User: The target is an ankyrin repeat protein from Stenotrophomonas.

Target sequence: MLPCSPGPQTLAQLRGHSNYLAVMEALDPAVRTCSLAQAMRGSALIGNIAGVLALLDAGVPATSSDLEAALISVQPGGLAAARLLFDAGARLAHVH

Starting minibinder: SPEKAEREYIDRLMLEALEIARDEVKKGSPYKESIVSKLKIVVKSPEVSEKVKKRIREILKLA

Modelled complex:
Amino acid sequence: MLPCSPGPQTLAQLRGHSNYLAVMEALDPAVRTCSLAQAMRGSALIGNIAGVLALLDAGVPATSSDLEAALISVQPGGLAAARLLFDAGARLAHVH
Amino acid sequence: SPEKAEREYIDRLMLEALEIARDEVKKGSPYKESIVSKLKIVVKSPEVSEKVKKRIREILKLA
């Protein structure tokens, strides 16, 4: 089951914002209707470097869940995404 | 070329991220086994440069 659902901060809410087109073009279609936080995590998991960059540029905060998804992603782009998220302030949570 | 520059940038990001991965593996983080499993897959990917693969192999020897 796709883990995302519409939330209060979706891509549609960026309409008219200077980042809207960049985010629209960078995101995978499957995550465009998700909340922006879910789109970040999904982009990290699938290794979509351009998506992670666009969301960061739009002001979406990088969380520990995003960094975790990037680091465990089996896609090579997940490594690059992990560095971007780490540089944006994300840190791994060690609460297991 | 713009394509070569983009590939070098992505390689740099990957190499820098591998230091995060190395630190987690070395300290026995709860993420260690997931990271090792992903690196075993990524090291075989044709999309990944040999420089990045070499660093991955070094990290896998720590596990």

Nothing here is measured in a lab: every structure is computed, and each effect is judged from the predicted interface.

What does L13R+L18A do in the binder's first helix?

Expert: The pair is predicted to destabilize the complex severely. Binder Leu13 rests against the target's Ala80, Arg83 and Leu84, and binder Leu18 against target Leu79, but the variant has no reliable bound arrangement. Adding charge and removing bulk at this mostly nonpolar patch could each contribute. The starting sequence remains the working design.

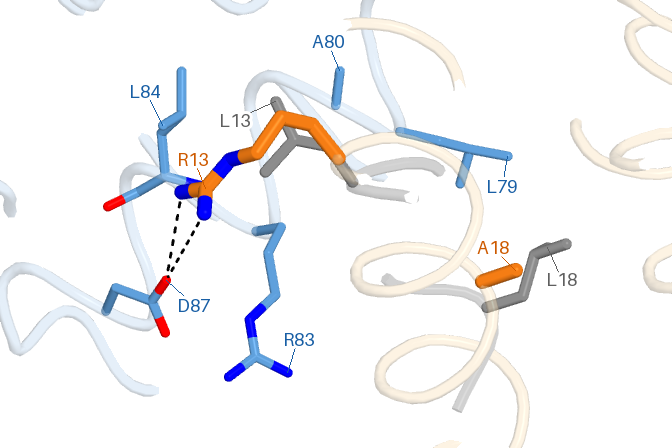
L13R+L18A near target Leu79, Ala80, Arg83 and Leu84, with old side chains in gray, new ones in orange and target residues in blue. Dashes in these pictures mark polar contacts in a single prediction; a bond that most other predictions lack is treated as absent in the text.

User: What about E16D+E24D, along the same helix?

Expert: A large destabilization is predicted. Binder Glu16 forms a salt bridge with target Arg83, while binder Glu24 touches target Leu92 and hydrogen-bonds to His94. Aspartate keeps each charge on a side chain one carbon shorter, yet the binder can no longer be placed with confidence.

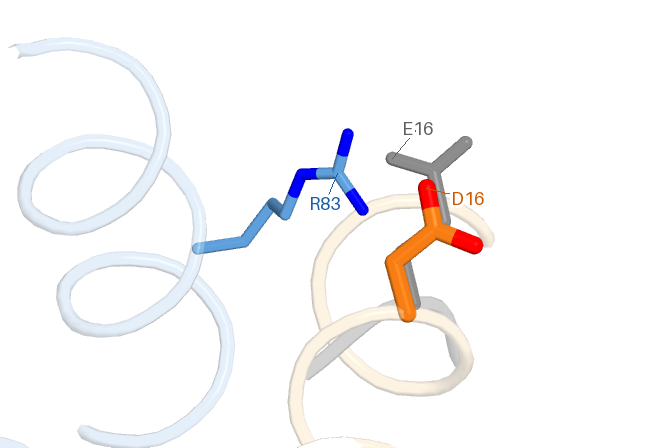
E16D beside target Arg83.

User: How does Y9F+E16R+K38R fare?

Expert: It is predicted to destabilize the complex greatly. Binder Tyr9 only grazes the target, but Lys38, in the second helix, hydrogen-bonds to the backbone of target Ala70, Leu71 and Ser73. No dependable docking emerges for the variant. Arginine may fit that site poorly, and E16R puts a positive charge by target Arg83, though the effects cannot be separated.

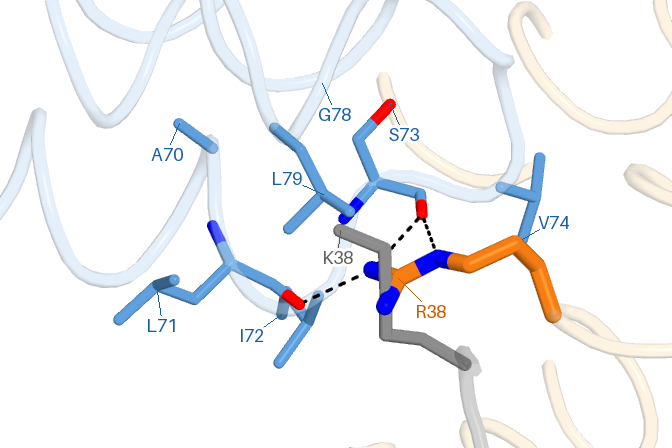
K38R among target Ala70, Leu71, Ile72 and Ser73.

User: And E24D by itself?

Expert: That alone is predicted to destabilize the complex strongly. Binder Glu24 reaches target Leu92 and His94, whereas aspartate leaves the whole placement uncertain. Since the charge is unchanged, length probably matters here. This could also account for the E16D+E24D result, leaving the effect of E16D unknown.

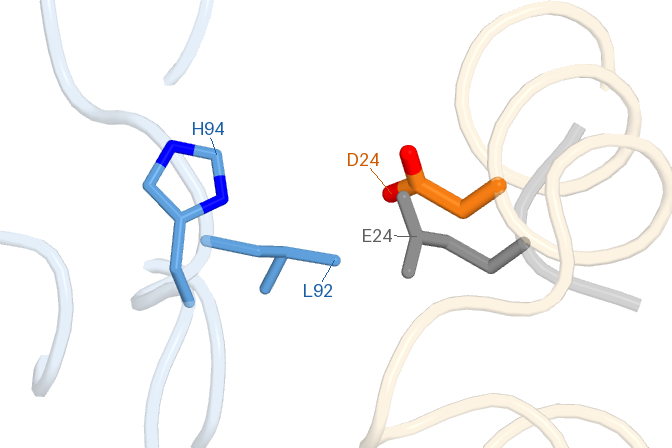
E24D next to target Leu92 and His94.

User: What happens with A17W+K38F?

Expert: The modelled complex is heavily destabilized, with no trustworthy binding geometry. Binder Ala17 sits against target Leu79 and Arg83, where tryptophan may lack room. Phenylalanine, meanwhile, cannot donate the hydrogen bonds that binder Lys38 gives the target backbone. Either substitution could be responsible.

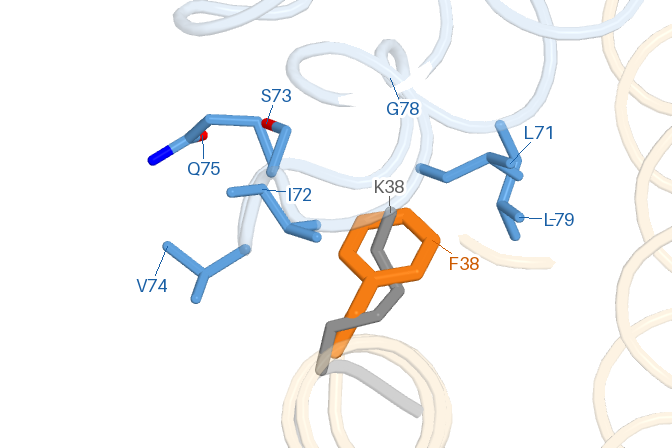
K38F, overlaid on the earlier design's pose, near target Leu71, Ile72, Ser73 and Leu79.

User: What does Y31V+S34A do in the second helix?

Expert: This pair is predicted to stabilize the complex greatly, and the variant becomes the working design. Binder Tyr31 contacts target Glu68, Leu92 and His94 and hydrogen-bonds to the Ala93 backbone; valine keeps only the Glu68 contact. Binder Ala34 lies against target Ile72 as serine does, and binder Lys38 adds a contact with target Val74. Alanine favors helices and may suit the nonpolar isoleucine better, but this variant alone cannot assign the credit.

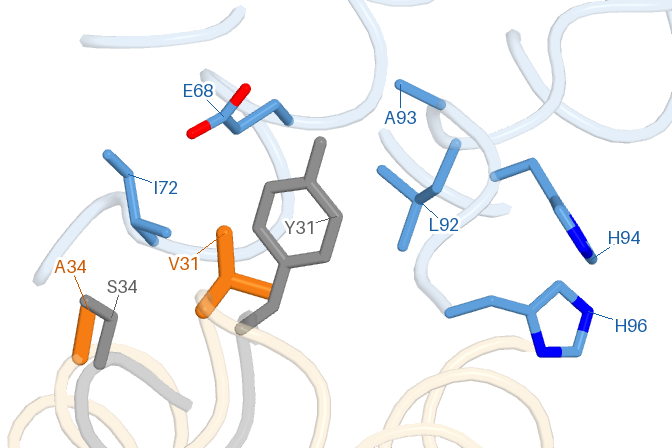
Y31V+S34A with target Glu68, Ile72, Leu92, Ala93 and His94.

User: How about A17S+L18M+E24R?

Expert: Together they are predicted to destabilize the complex, so they are not kept. All three retain their target partners: Leu79 and Arg83 for binder Ser17, Leu79 for Met18, and Leu92 for Arg24. The serine even adds a hydrogen bond to the backbone of target Leu79, and further contacts appear elsewhere. The contacts do not explain the decline.

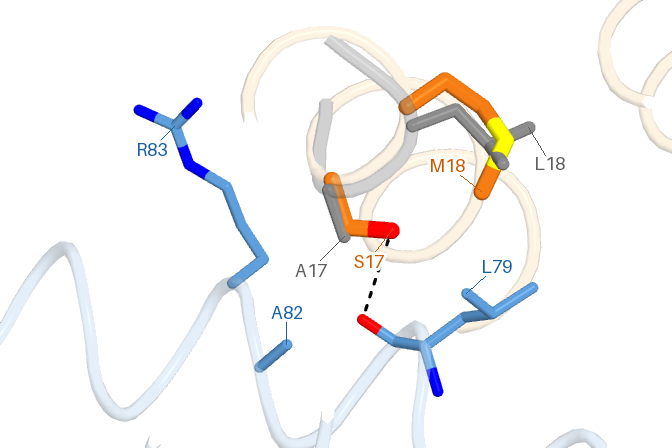
A17S+L18M beside target Leu79, Ala82 and Arg83.

User: What is the effect of E16W+K38Y?

Expert: Severe destabilization is expected. Aromatic rings replace both binder Glu16, the salt-bridge partner of target Arg83, and binder Lys38, which nestles along the target from Ala70 to Val74. The variant finds no convincing position, plausibly because neither ring can reproduce those polar interactions.

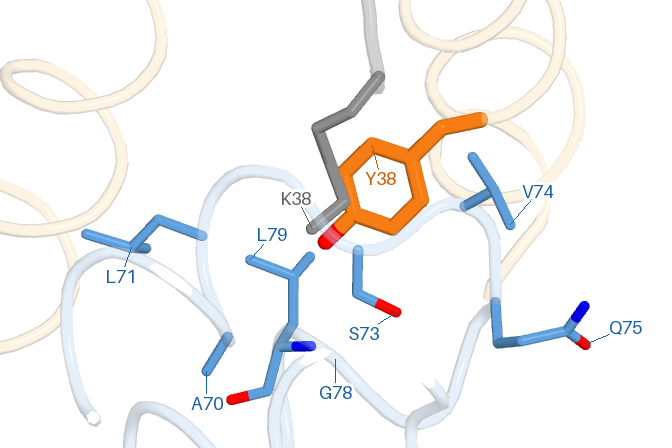
K38Y near target Ala70, Leu71, Ser73 and Val74.

User: And K38V alone?

Expert: This single substitution is predicted to destabilize the complex sharply. Lysine's long chain carries an ammonium group to the backbone of target Ala70, Leu71 and Ser73, where a helix ends and carbonyl oxygens are typically exposed. Valine has neither the reach nor a side-chain donor, which probably explains why the docking becomes uncertain.

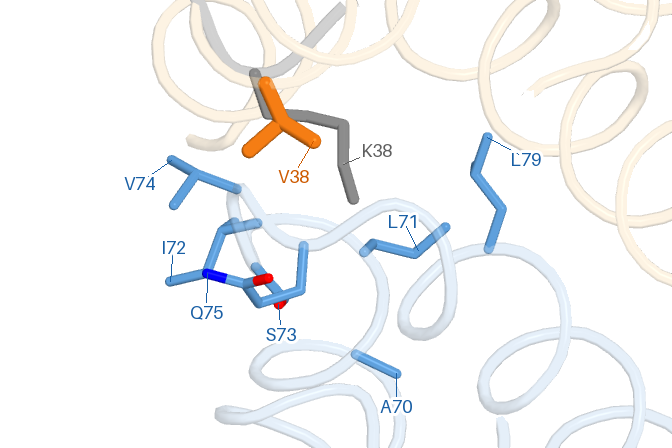
K38V, superimposed on the earlier design's pose, with target Ala70, Leu71, Ile72 and Ser73.

User: What does Y9H do in the first helix?

Expert: It is predicted to destabilize the complex by a wide margin. Binder Tyr9 merely brushes target Leu84, and histidine makes no consistent contact with the target. So small a difference in contacts does not account for so large an effect.

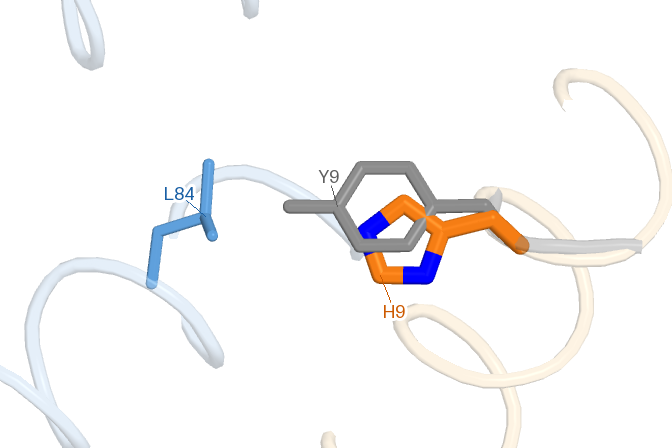
Y9H beside target Leu84.

User: What about V48A, in the loop after the second helix?

Expert: The prediction is a strongly destabilized complex. Binder Val48 presses against target Pro76, which the smaller alanine hardly reaches. Weaker nonpolar packing against the proline ring may contribute, although valine could also help shape the binder's loop.

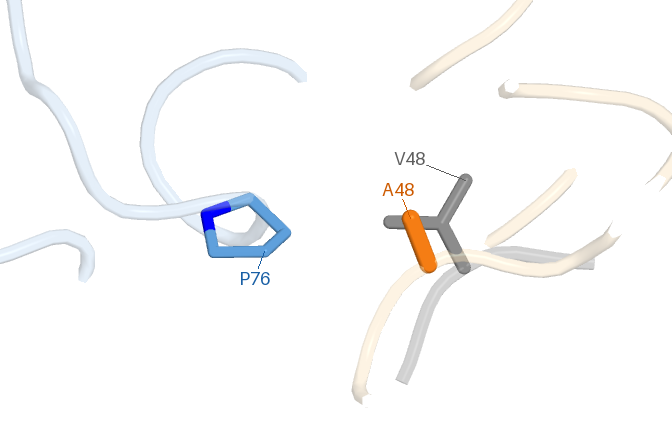
V48A next to target Pro76.

User: How does V31Y compare with the working design?

Expert: Restoring tyrosine is predicted to stabilize the complex, and it is carried forward. Where binder Val31 touches only target Glu68, Tyr31 also reaches target Leu92 and Ala93 and hydrogen-bonds to the latter's backbone. That seems to outweigh a lost contact between binder Ile20 and target Leu71. The working design now differs from the start only by S34A, so the earlier gain traces to that substitution.

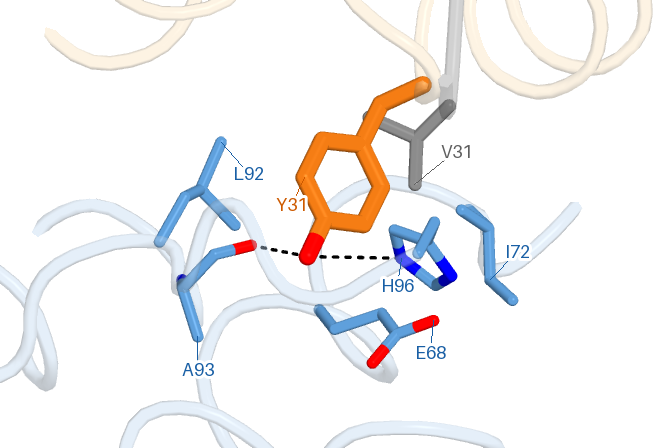
V31Y with target Glu68, Ile72, Leu92 and Ala93.

User: What comes of M14D+E16G+I56L?

Expert: This variant is predicted to stabilize the complex and becomes the working design. Binder Met14 lies against target Pro76, Leu79 and Ala80; Asp14 keeps the Leu79 contact and hydrogen-bonds to the Ala80 backbone. A carboxylate may suit this spot near the start of a target helix, where backbone amides tend to be available. Binder Gly16 trades the salt bridge for a hydrogen bond from its own backbone to target Arg83, and removes a negative charge close to target Asp87. Binder position 56, in the third helix, has no lasting target contact either way.

Elsewhere, binder Ile20, Lys38 and Ser45 gain contacts with target Leu71, Leu79 and Pro76, respectively, while binder Ala17 loses target Arg83 and binder Val48 loses target Pro76. No one substitution can be given the credit.

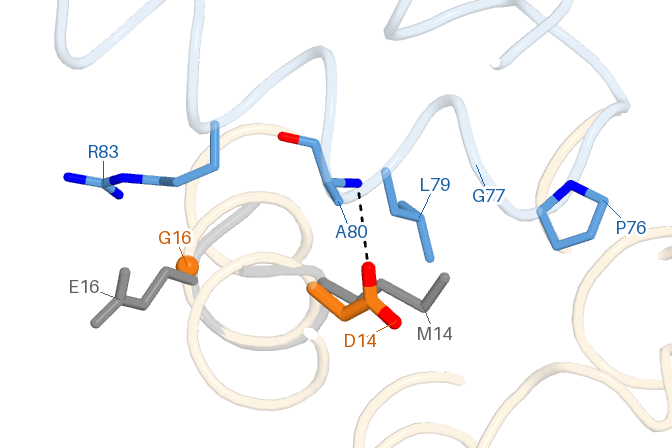
M14D+E16G near target Pro76, Leu79, Ala80 and Arg83.

User: What does L13A do?

Expert: It is predicted to destabilize the complex greatly. Binder Leu13 spans target Ala80, Arg83 and Leu84, and with alanine there is no credible bound arrangement. This suggests that the target helix needs a sizable nonpolar partner here, which also fits the result for L13R+L18A.

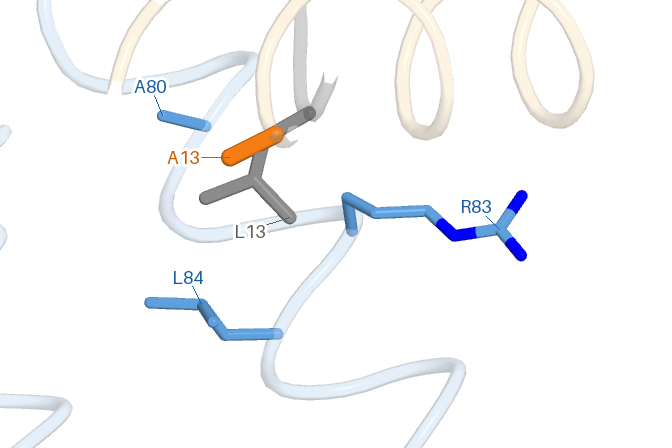
L13A facing target Ala80, Arg83 and Leu84.

User: And A17F+K38L?

Expert: A major destabilization is computed, and the binder's position is unresolved. Phenylalanine may crowd target Leu79, which binder Ala17 touches. Leucine offers nonpolar surface in place of binder Lys38, but none of its side-chain hydrogen bonds. The pair resembles A17W+K38F and likewise says little about position 17 alone.

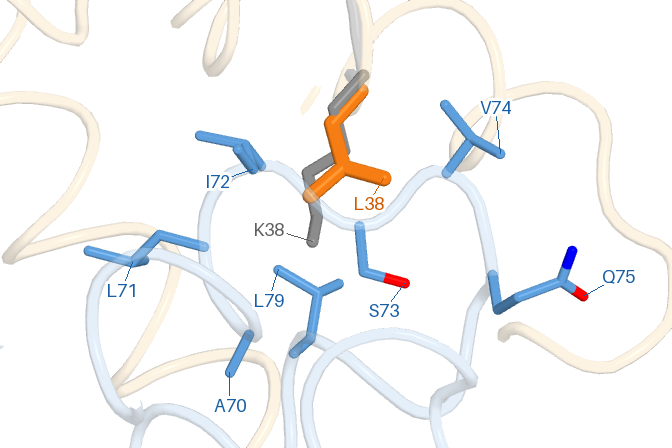
K38L, laid over the earlier design's pose, among target Ala70, Leu71, Ser73 and Leu79.

User: How does D14W+E24V+K27W turn out?

Expert: These first-helix substitutions are predicted to destabilize the complex severely. In the working design, binder Asp14 bonds to the backbone of target Ala80, binder Glu24 meets target Leu92, and binder Lys27 skims target His94. The variant cannot be docked reliably. Losing the carboxylate at 14 or the reach at 24 might be the cause, but neither is isolated.

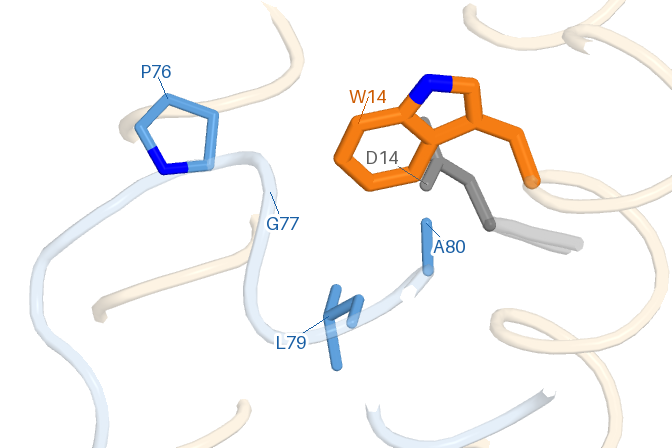
D14W near target Pro76, Gly77, Leu79 and Ala80.

User: What about K38V in the present working design?

Expert: Once again it is predicted to destabilize the complex strongly. Binder Lys38 still bonds to the backbone of target Ala70, Leu71 and Ser73, and now also touches target Leu79. With valine, no clear binding mode remains, so the intervening gains apparently cannot make up for the lysine.

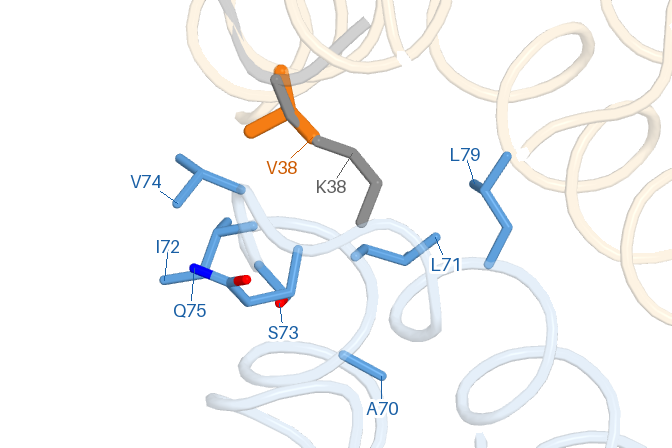
K38V with target Ala70, Leu71, Ser73 and Leu79.

User: What does S45L do in the binder's loop?

Expert: The predicted stability of the complex is essentially unchanged, and the working design keeps Ser45. Both side chains lean on target Pro76. With leucine, binder Val42 shifts from target Pro76 to Val74, and binder Ala34 loses touch with target Ile72. The added bulk seems to rearrange contacts without a net benefit.

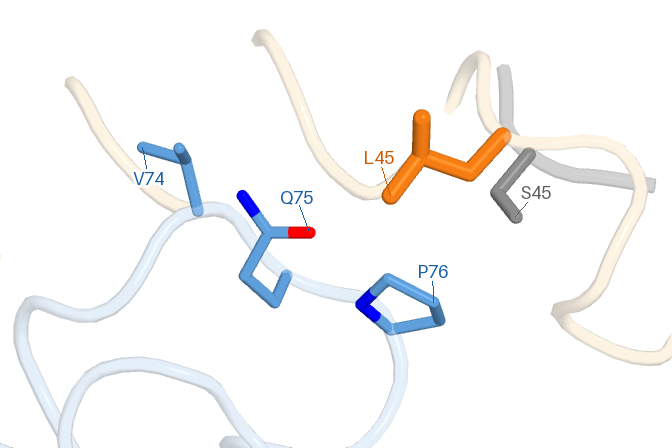
S45L beside target Val74, Gln75 and Pro76.

User: Which design is best overall?

Expert: The working design carrying M14D+E16G+S34A+I56L. Its interface is modelled with confidence, and its complex is predicted to be far more stable than the starting one.

Final sequence: SPEKAEREYIDRLDLGALEIARDEVKKGSPYKEAIVSKLKIVVKSPEVSEKVKKRLREILKLA

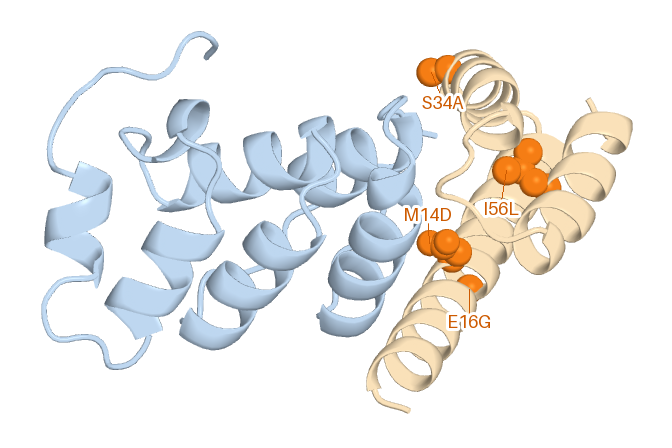
The whole final complex, with the target in pale blue, the binder in pale orange and the side chains that differ from the start as orange spheres.

User: What does this target want from a binder?

Expert: The predictions favor a lysine at binder position 38 to bond with the backbone of target Ala70, Leu71 and Ser73, and a leucine at 13 to cover target Ala80, Arg83 and Leu84. Near target Leu92 they favor side chains with reach: glutamate over aspartate at binder position 24, and tyrosine over valine at 31. Opposite target Ile72, alanine is preferred to serine at binder position 34.

Binder Asp14, Gly16 and Leu56 are favored as a set. Nonpolar contacts fill out the modelled interface, with binder Ala17 and Leu18 on target Leu79, binder Ile20 on target Leu71 and Phe86, and binder Ile41 and Val42 on target Val74 and Pro76.

The predictions argue against replacing binder Lys38 or shortening Leu13 or Glu24. They also favor keeping binder Tyr9 and Val48, even though neither is prominent in the final interface. Large aromatics at binder positions 14, 16 and 17 look risky, but that evidence comes only from combined substitutions.